# Designing a nanobody against a pearl oyster C1q domain protein

The target is a C1q domain-containing protein from the pearl oyster Pinctada imbricata, possibly a single domain of it. The binding site consists mostly of loops, with a few strand residues alongside.

Target sequence: MDVRKDVGFLCSFTNHKVITANSQIKFDKVLRNDGHGYSAKTGIFTAPVEGLYQFYWSLLAAISKNIDINLIHEGKTITRNWIQHLSNHDSATCSNMVYLRVKKGETLFLQTTQSGGKLHSGAYCTFGGELIRY

Starting nanobody (VHH) sequence: QVQLQESGGGSVQAGGSLKLSCAASGRTFSLATMGWFRQAPGQDREFVATIFWFGTAYYADSVKGRFTISRDNAKNTGYLQMNSLKPEDTAVYYCAADYEPVLGNAELYDYWGQGTQVTVSS

Co-folded model of the target and the binder:
């Protein structure tokens, strides 16, 4: 096993994305997937090695209603972002970053509790992560 | 394009053991998720086990402790060791593969073998 092999991913959307409450947000455009831990089919990152990881995201939401964007690790909410709908705004960006120790085979994804939210396509919405050290 | 071929099926008495093999050709298996599914007559296809390329494995509750999934990436082959077999394990067993880290949902797997019969008599 090559212990120096890179592990990391970066993904976005090909088209605008209408998101569904309590399901993983599926970023279908894969820009990087070293170590093959990210699935565009499910929107889930599965860690192929144990270590300290950095995860980061920046999402532009069309604001017709309140929306949250939450990082989920093994079924637990790690952080939450909230975007409040205001009558004089039609979009807003939320962003966050965390460092987490993640065990081999553990899963991470982004999720919302709000149905019907819309995320902008392309580089306006990115989700990524990478192994920093073992 | 990967082609999958199962082998090792057959008939055994309850309590016996069998080891299934899944040989992959046409594309390297070393970065694929491999799964085993089974289907009894008149029933839906059932998840049995999944193993990721990095070795982490998952099992259906009905087979935990009795079945072991494994892989040999150098031979492009996956395995299912089935111990303590029961008549309820009688089914056609299918090997499946996908080049993303997917779990036990059959709809997520793009590549399938043709199946091998396992029959467990009382």
């Amino acid at each position: 096993m090559d212990v120096r092999k890179d592990v990391g991913f970066l993904c976005s959307f090909t088209n605008h994305k209408v998101i569904t409450a309590n399901s993983q947000i599926k970023f279908d455009k894969v820009l990087r997937n070293d170590g093959h831990g990210y699935s565009a089919k499910t929107g889930i990152f599965t860690a192929p090695v144990e270590g300290l990881y950095q995860f980061y995201w920046s999402l532009l939401a069309a604001i017709s209603k309140n929306i949250d964007i939450n990082l989920i690790h093994e079924g637990k909410t790690i952080t939450r972002n909230w975007i409040q709908h205001l009558s004089n705004h039609d979009s807003a960006t939320c962003s966050n970053m965390v460092y987490l120790r993640v065990k081999k085979g553990e899963t991470l994804f982004l999720q919302t509790t709000q149905s019907g939210g819309k995320l902008h396509s392309g580089a306006y919405c990115t989700f990524g992560g990478e192994l920093i050290r073992y | 394009q990967v082609q999958l071929q199962e082998s090792g099926g057959g008939s055994v008495q309850a309590g016996g053991s069998l080891k299934l093999s899944c040989a992959a050709s046409g594309r390297t298996f070393s970065l694929a998720t491999m799964g085993w599914f089974r289907q009894a007559p008149g029933q839906d296809r059932e998840f049995v086990a999944t193993i990721f390329w990095f070795g982490t494995a998952y099992y259906a509750d009905s087979v935990k402790g009795r079945f072991t999934i494994s892989r040999d990436n150098a031979k492009n082959t996956g395995y299912l060791q089935m111990n303590s077999l029961k008549p309820e394990d009688t089914a056609v067993y299918y090997c499946a593969a996908d080049y993303e880290p997917v779990l036990g949902n059959a709809e997520l797997y793009d590549y399938w073998g043709q199946g091998t019969q396992v029959t467990v008599s009382s």

Numbering runs sequentially along each chain rather than by an antibody scheme. On the target, the site covers the loop from G35 to T42, strand residues T46, A47 and G105, and loop residues P48, E74 and K104. Every structure and outcome here is computed, and none comes from measurement.

Each variant edits the nanobody and is compared with the parent, the best design so far. Edits carry forward only when a variant becomes the parent.

## 1. F54L

In CDR2, F54 rests against target P48, K104 and G105, and its backbone hydrogen-bonds to K104. Leucine here is predicted to weaken binding. The variant cannot be placed reliably on the target, but a smaller, branched side chain probably covers this patch less well than a flat ring.

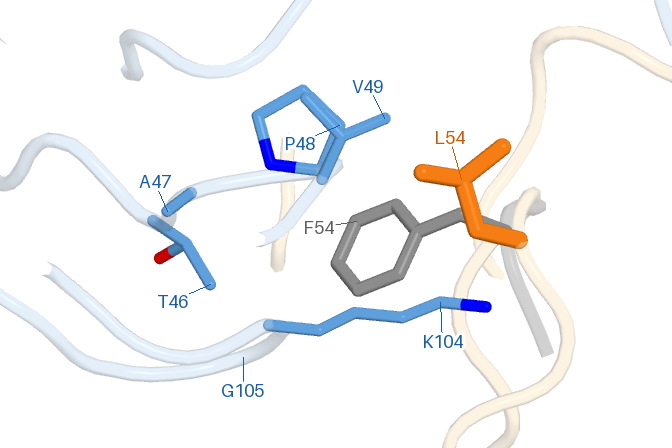
F54L laid onto the parent's pose, with the old side chain gray, the new one orange, and target residues including P48, K104 and G105 blue. The close-ups each come from a single predicted structure, whose polar contacts are dashed; only those that persist from model to model count as bonds in the text.

## 2. L31Y

L31 in CDR1 lies against target H36. With tyrosine, predicted affinity rises, and this variant becomes the parent. Y31 touches the same histidine, so the gain may come from a broader contact between two rings.

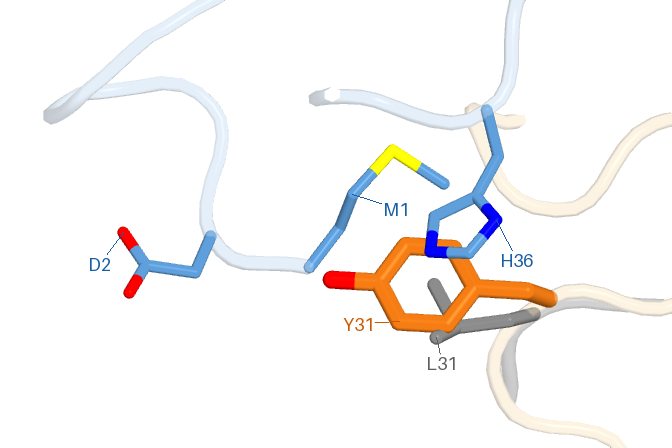
L31Y beside target M1, D2 and H36.

## 3. Y31K

Lysine replaces the new tyrosine that meets target H36. Predicted affinity falls sharply, and no dependable binding arrangement emerges. A flexible, charged chain is probably a poor substitute for the packing surface that tyrosine or leucine offers the histidine.

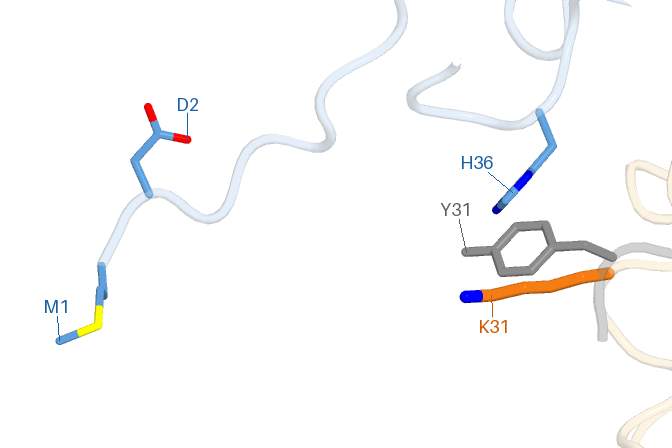
Y31K beside target M1, D2 and H36.

## 4. Y58Q

Y58 in CDR2 hydrogen-bonds to the backbone of target G105 in the starting design, but has no steady target contact in this parent. Changing it to glutamine reduces predicted binding. Q58 has no lasting contact either, so the contacts do not explain the loss.

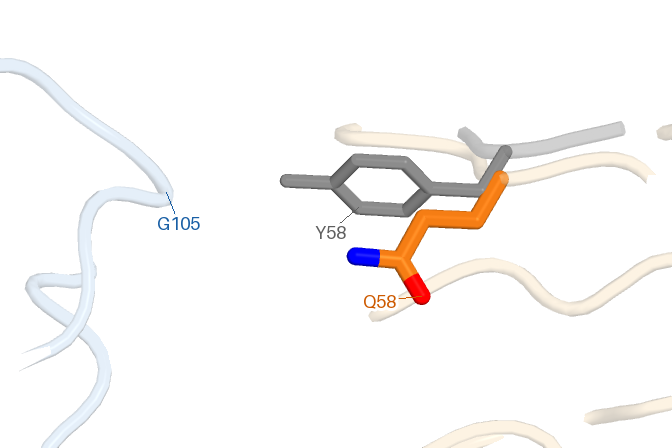
Y58Q with target G105.

## 5. Y58F

Phenylalanine removes only the hydroxyl from the same unengaged tyrosine. Predicted binding is essentially unchanged, and the parent keeps Y58. F58 also makes no consistent contact, suggesting that the hydroxyl contributes little here.

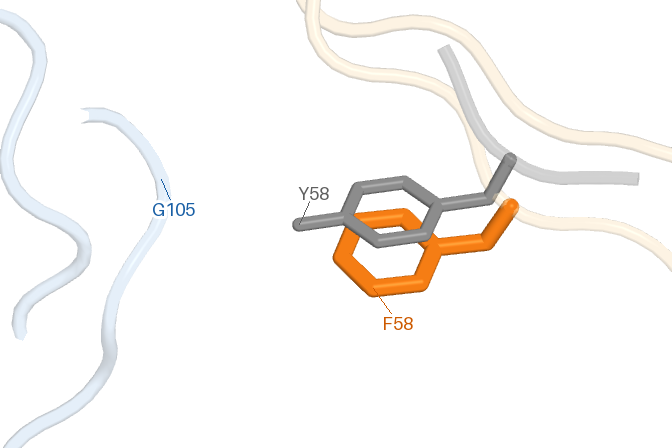
Y58F with target G105.

## 6. W53Y

In the parent, W53 of CDR2 sits against target M1 and H36. Tyrosine is predicted to strengthen binding, and the variant becomes the parent. Y53 contacts target G35 and P48 and hydrogen-bonds to the G35 backbone. Glycine leaves its backbone accessible, and the smaller ring with a polar tip probably suits that surface.

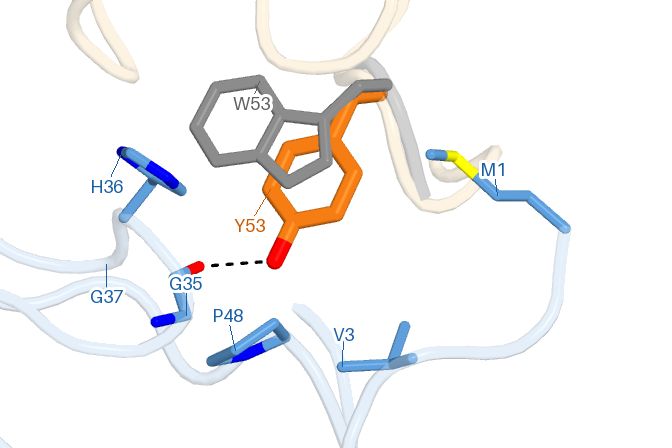
W53Y among target M1, G35, H36 and P48.

## 7. E100H

E100 in CDR3 lies along target S39 and K41, hydrogen-bonding to S39 and to the backbone of A40 and K41. The histidine variant scores far below the parent. Its placement is uncertain, but histidine probably cannot match a carboxylate's ability to accept several hydrogen bonds from one short loop.

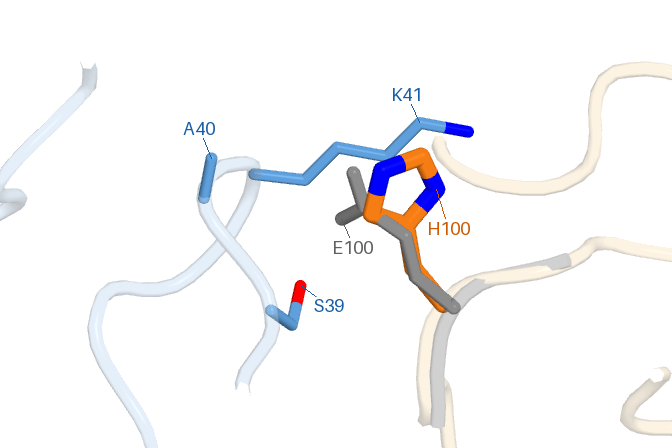
E100H laid onto the parent's pose beside target S39, A40 and K41.

## 8. T56S

Serine removes a methyl group from T56, a CDR2 residue touching target G105. Predicted affinity stays about level, and T56 is retained. S56 only grazes target K104 and G105, which suggests that the threonine's closer contact is worth little.

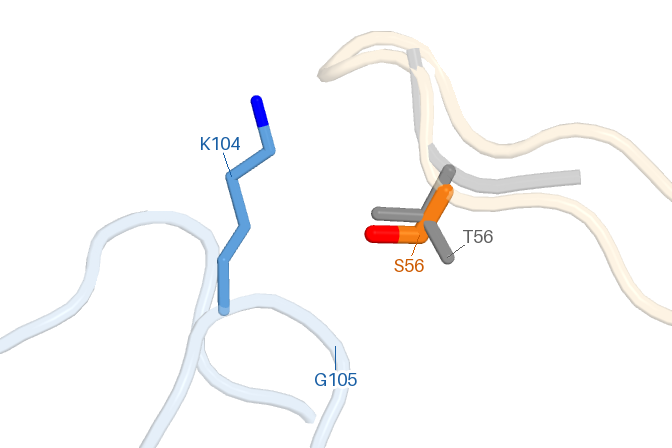
T56S near target K104 and G105.

## 9. Y58V

Valine replaces Y58, which in the current parent again hydrogen-bonds to the backbone of target G105. Predicted binding is about the same, so the parent stands. V58 holds no steady contact with the target, implying that both the ring and its hydrogen bond are dispensable.

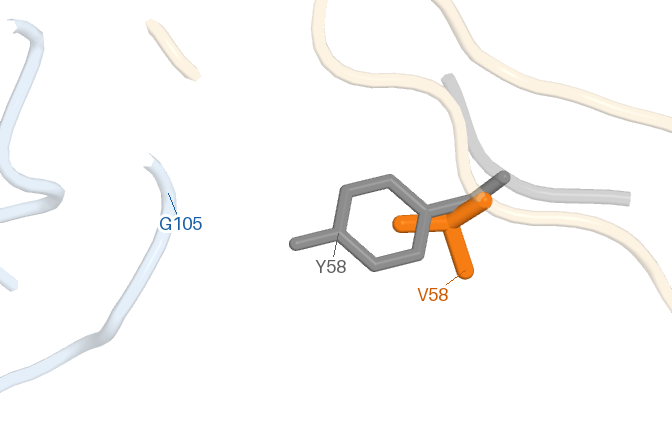
Y58V with target G105.

## 10. F52N and F54Q

Two CDR2 rings become polar amides: F52, which contacts target T46, and F54, which covers target P48, K104 and G105. Predicted affinity decreases greatly. The variant has no well-defined position on the target, plausibly because it loses so much nonpolar surface. The effect of F52N cannot be separated from that of F54Q.

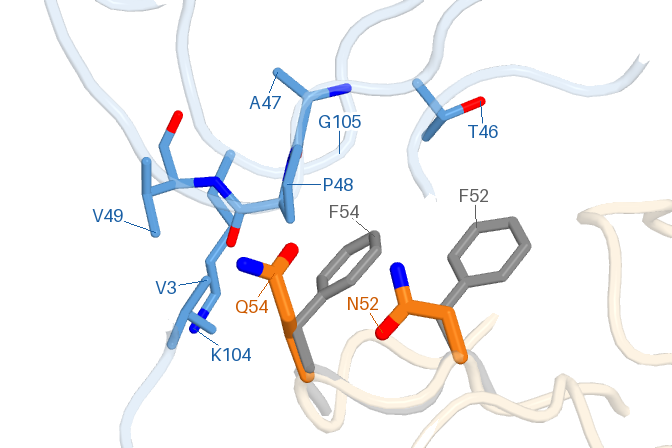
F52N and F54Q laid onto the parent's pose near target T46, P48, K104 and G105.

## 11. P101A and L108M

Both edits are in CDR3. P101 nestles against target G37, Y38 and S39, while L108 touches target T42 and hydrogen-bonds through its backbone to K41. Together, alanine and methionine are predicted to weaken binding severely. The modelled complex is too uncertain to show new contacts. Losing proline's rigidity may loosen CDR3, though either edit could be responsible.

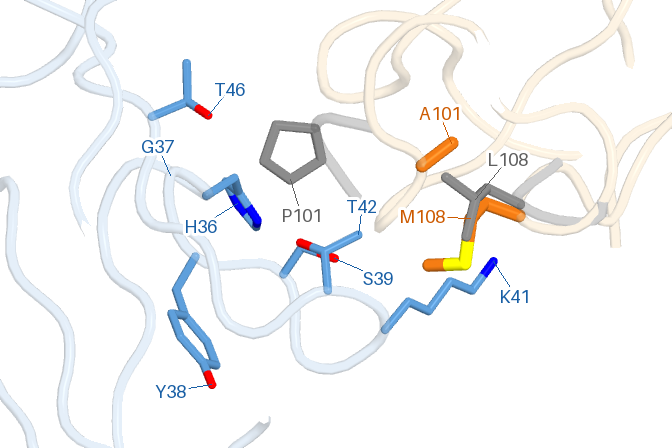
P101A and L108M laid onto the parent's pose near target G37, Y38, S39, K41 and T42.

## 12. V102L

V102 in CDR3 only brushes target S39 and K41, and leucine adds one carbon. Predicted affinity falls steeply, with no reliable bound structure. Such light contacts do not explain the size of the loss, although the compact, beta-branched valine may help shape the loop carrying E100 and P101.

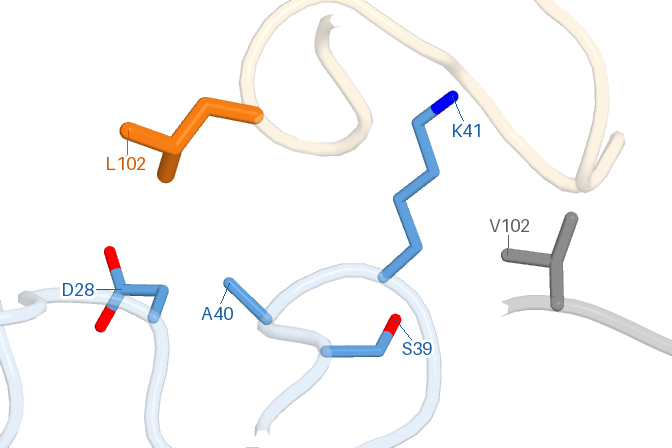
V102L laid onto the parent's pose near target D28, S39, A40 and K41.

## 13. Y58K and L103Y

Lysine replaces Y58, the hydrogen-bond partner of target G105, and tyrosine replaces L103, a CDR3 residue with no steady target contact. The variant scores above the parent and takes its place, carrying both edits forward.

K58 lightly touches target E74 and G105, while Y103 makes no persistent contact. Attraction between K58 and the acidic E74 could help, as could an effect of Y103 on CDR3 shape, but neither edit is tested alone.

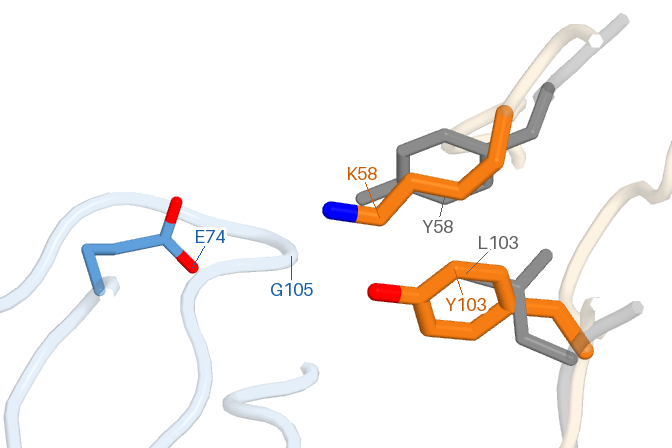
Y58K and L103Y with target E74 and G105.

## 14. P101H

Histidine replaces the CDR3 proline that fits against target G37, Y38 and S39. Predicted binding is greatly reduced. H101 contacts target H36, G37 and T46 and hydrogen-bonds to the H36 backbone, but loses Y38 and S39. The new bond apparently cannot make up for proline's close fit or its restraint on the loop.

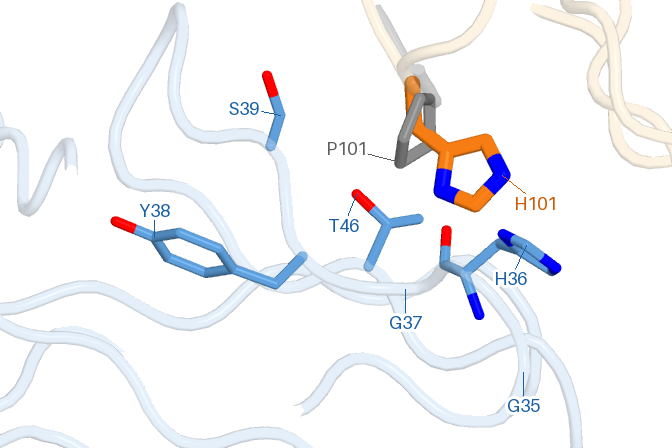
P101H among target H36, G37, Y38, S39 and T46.

## 15. D98G

D98 in CDR3 forms a salt bridge with target K41, and glycine removes its side chain. The edit is predicted to weaken binding substantially, and the nanobody finds no convincing position. The lost charge pair is a likely cause, perhaps compounded by glycine's flexibility.

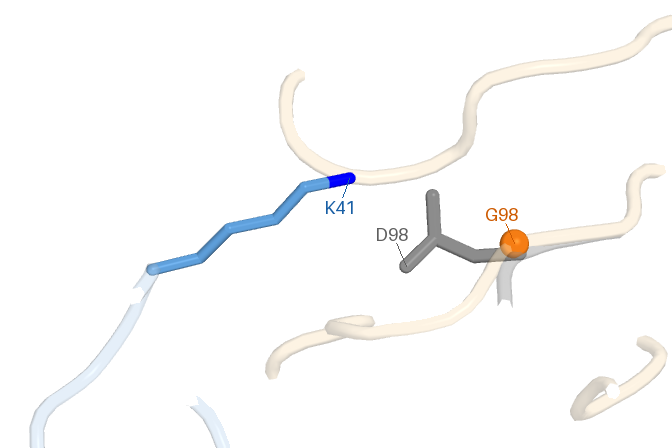
D98G laid onto the parent's pose beside target K41.

## 16. F54Y

Tyrosine adds a hydroxyl to the CDR2 ring covering target P48, K104 and G105. Predicted affinity decreases sharply. Y54 keeps the P48 and K104 contacts and the backbone hydrogen bond, but loses G105. The hydroxyl may displace the ring or become buried without a partner. Alongside F54L, this suggests a patch closely matched to phenylalanine.

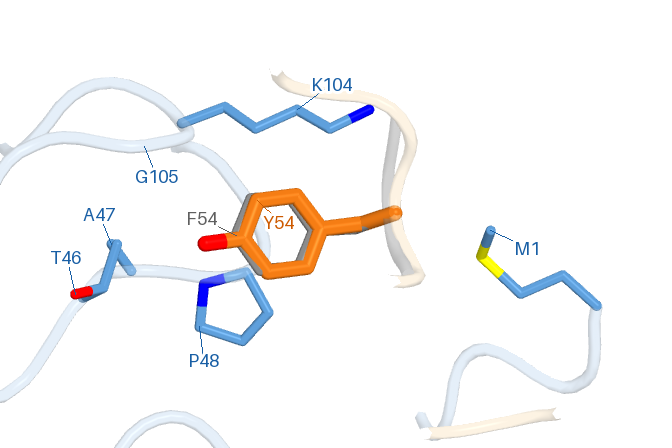
F54Y among target T46, P48, K104 and G105.

## 17. E100W

Tryptophan replaces the CDR3 glutamate that hydrogen-bonds to target S39 and the backbone of A40 and K41. This variant scores far below the parent. W100 spreads over target V30, S39, A40 and K41 but makes none of those bonds. As with histidine, the likely problem is the missing carboxylate, which extra packing does not replace.

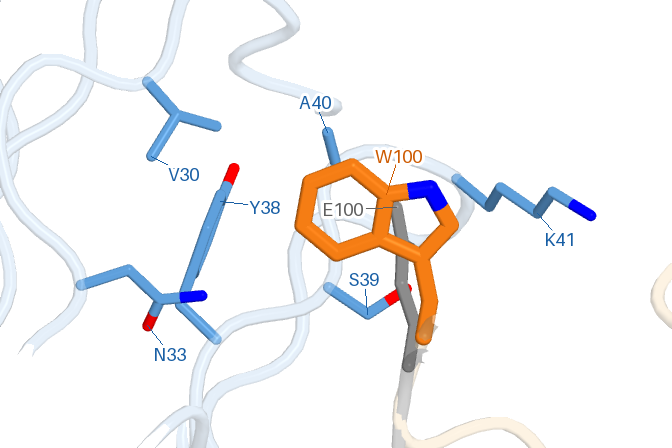
E100W among target V30, S39, A40 and K41.

## 18. Y31W and L108I

In CDR1, tryptophan replaces Y31 against target H36. In CDR3, isoleucine replaces L108, which touches target T42 and makes a backbone hydrogen bond to K41. Predicted affinity falls a long way. W31 contacts G35 as well as H36, while I108 keeps the hydrogen bond but loses T42. The bulkier ring, the lost T42 contact or both could account for the drop.

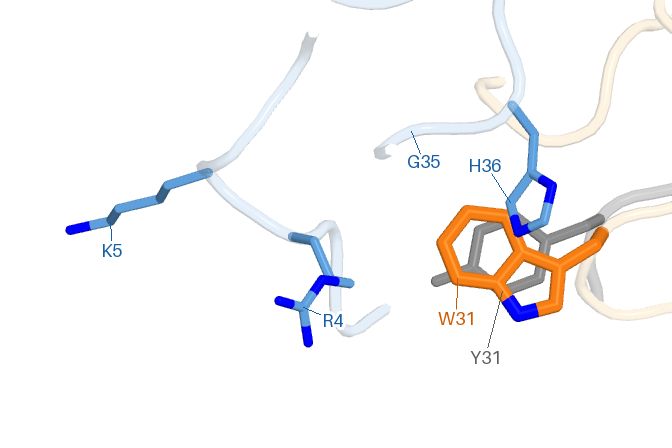
Y31W near target R4, K5, G35 and H36.

## The final design and what the target wants

The best design is variant 13, which carries L31Y, W53Y, Y58K and L103Y. Its predicted binding is greatly improved over the start, and its interface is modelled with moderate confidence.

Final sequence: QVQLQESGGGSVQAGGSLKLSCAASGRTFSYATMGWFRQAPGQDREFVATIFYFGTAKYADSVKGRFTISRDNAKNTGYLQMNSLKPEDTAVYYCAADYEPVYGNAELYDYWGQGTQVTVSS

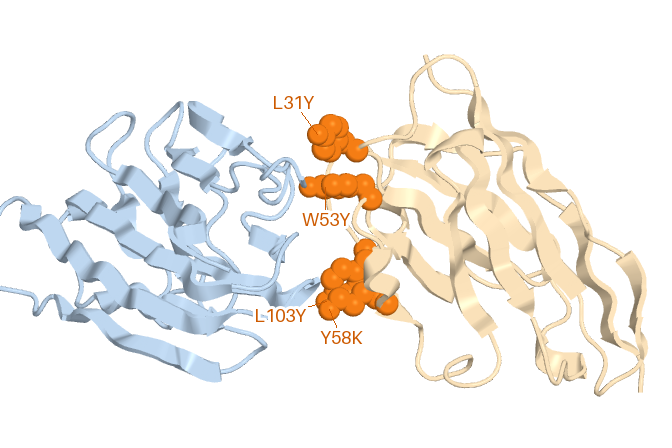
The final complex, with the target pale blue, the nanobody pale orange, and side chains that differ from the start as orange spheres.

In CDR3, the predictions favor acidic side chains around target S39 to K41. E100 supplies a cluster of hydrogen bonds, and D98 and D110 pair with K41, although D110 is never varied. They also favor proline at 101 against target G37 to S39, followed by valine at 102. Leucine at 108 reaches target T42, but is only edited together with other positions.

In CDR1 and CDR2, the predictions favor particular aromatic rings: tyrosine at 31 against target H36, tyrosine at 53 bonding to the G35 backbone, and phenylalanine at 54 across P48, K104 and G105. The nanobody's F52 covers target T46, though its separate contribution is unknown. The margins are more tolerant. Position 56 accepts serine, position 58 accepts phenylalanine or valine but fares worse with glutamine, and K58 with Y103 is favored as a pair.

The changes to avoid, on these predictions, are removing the acids at 98 or 100, replacing P101, enlarging V102, putting lysine at 31 and substituting F54, even with a residue as similar as tyrosine.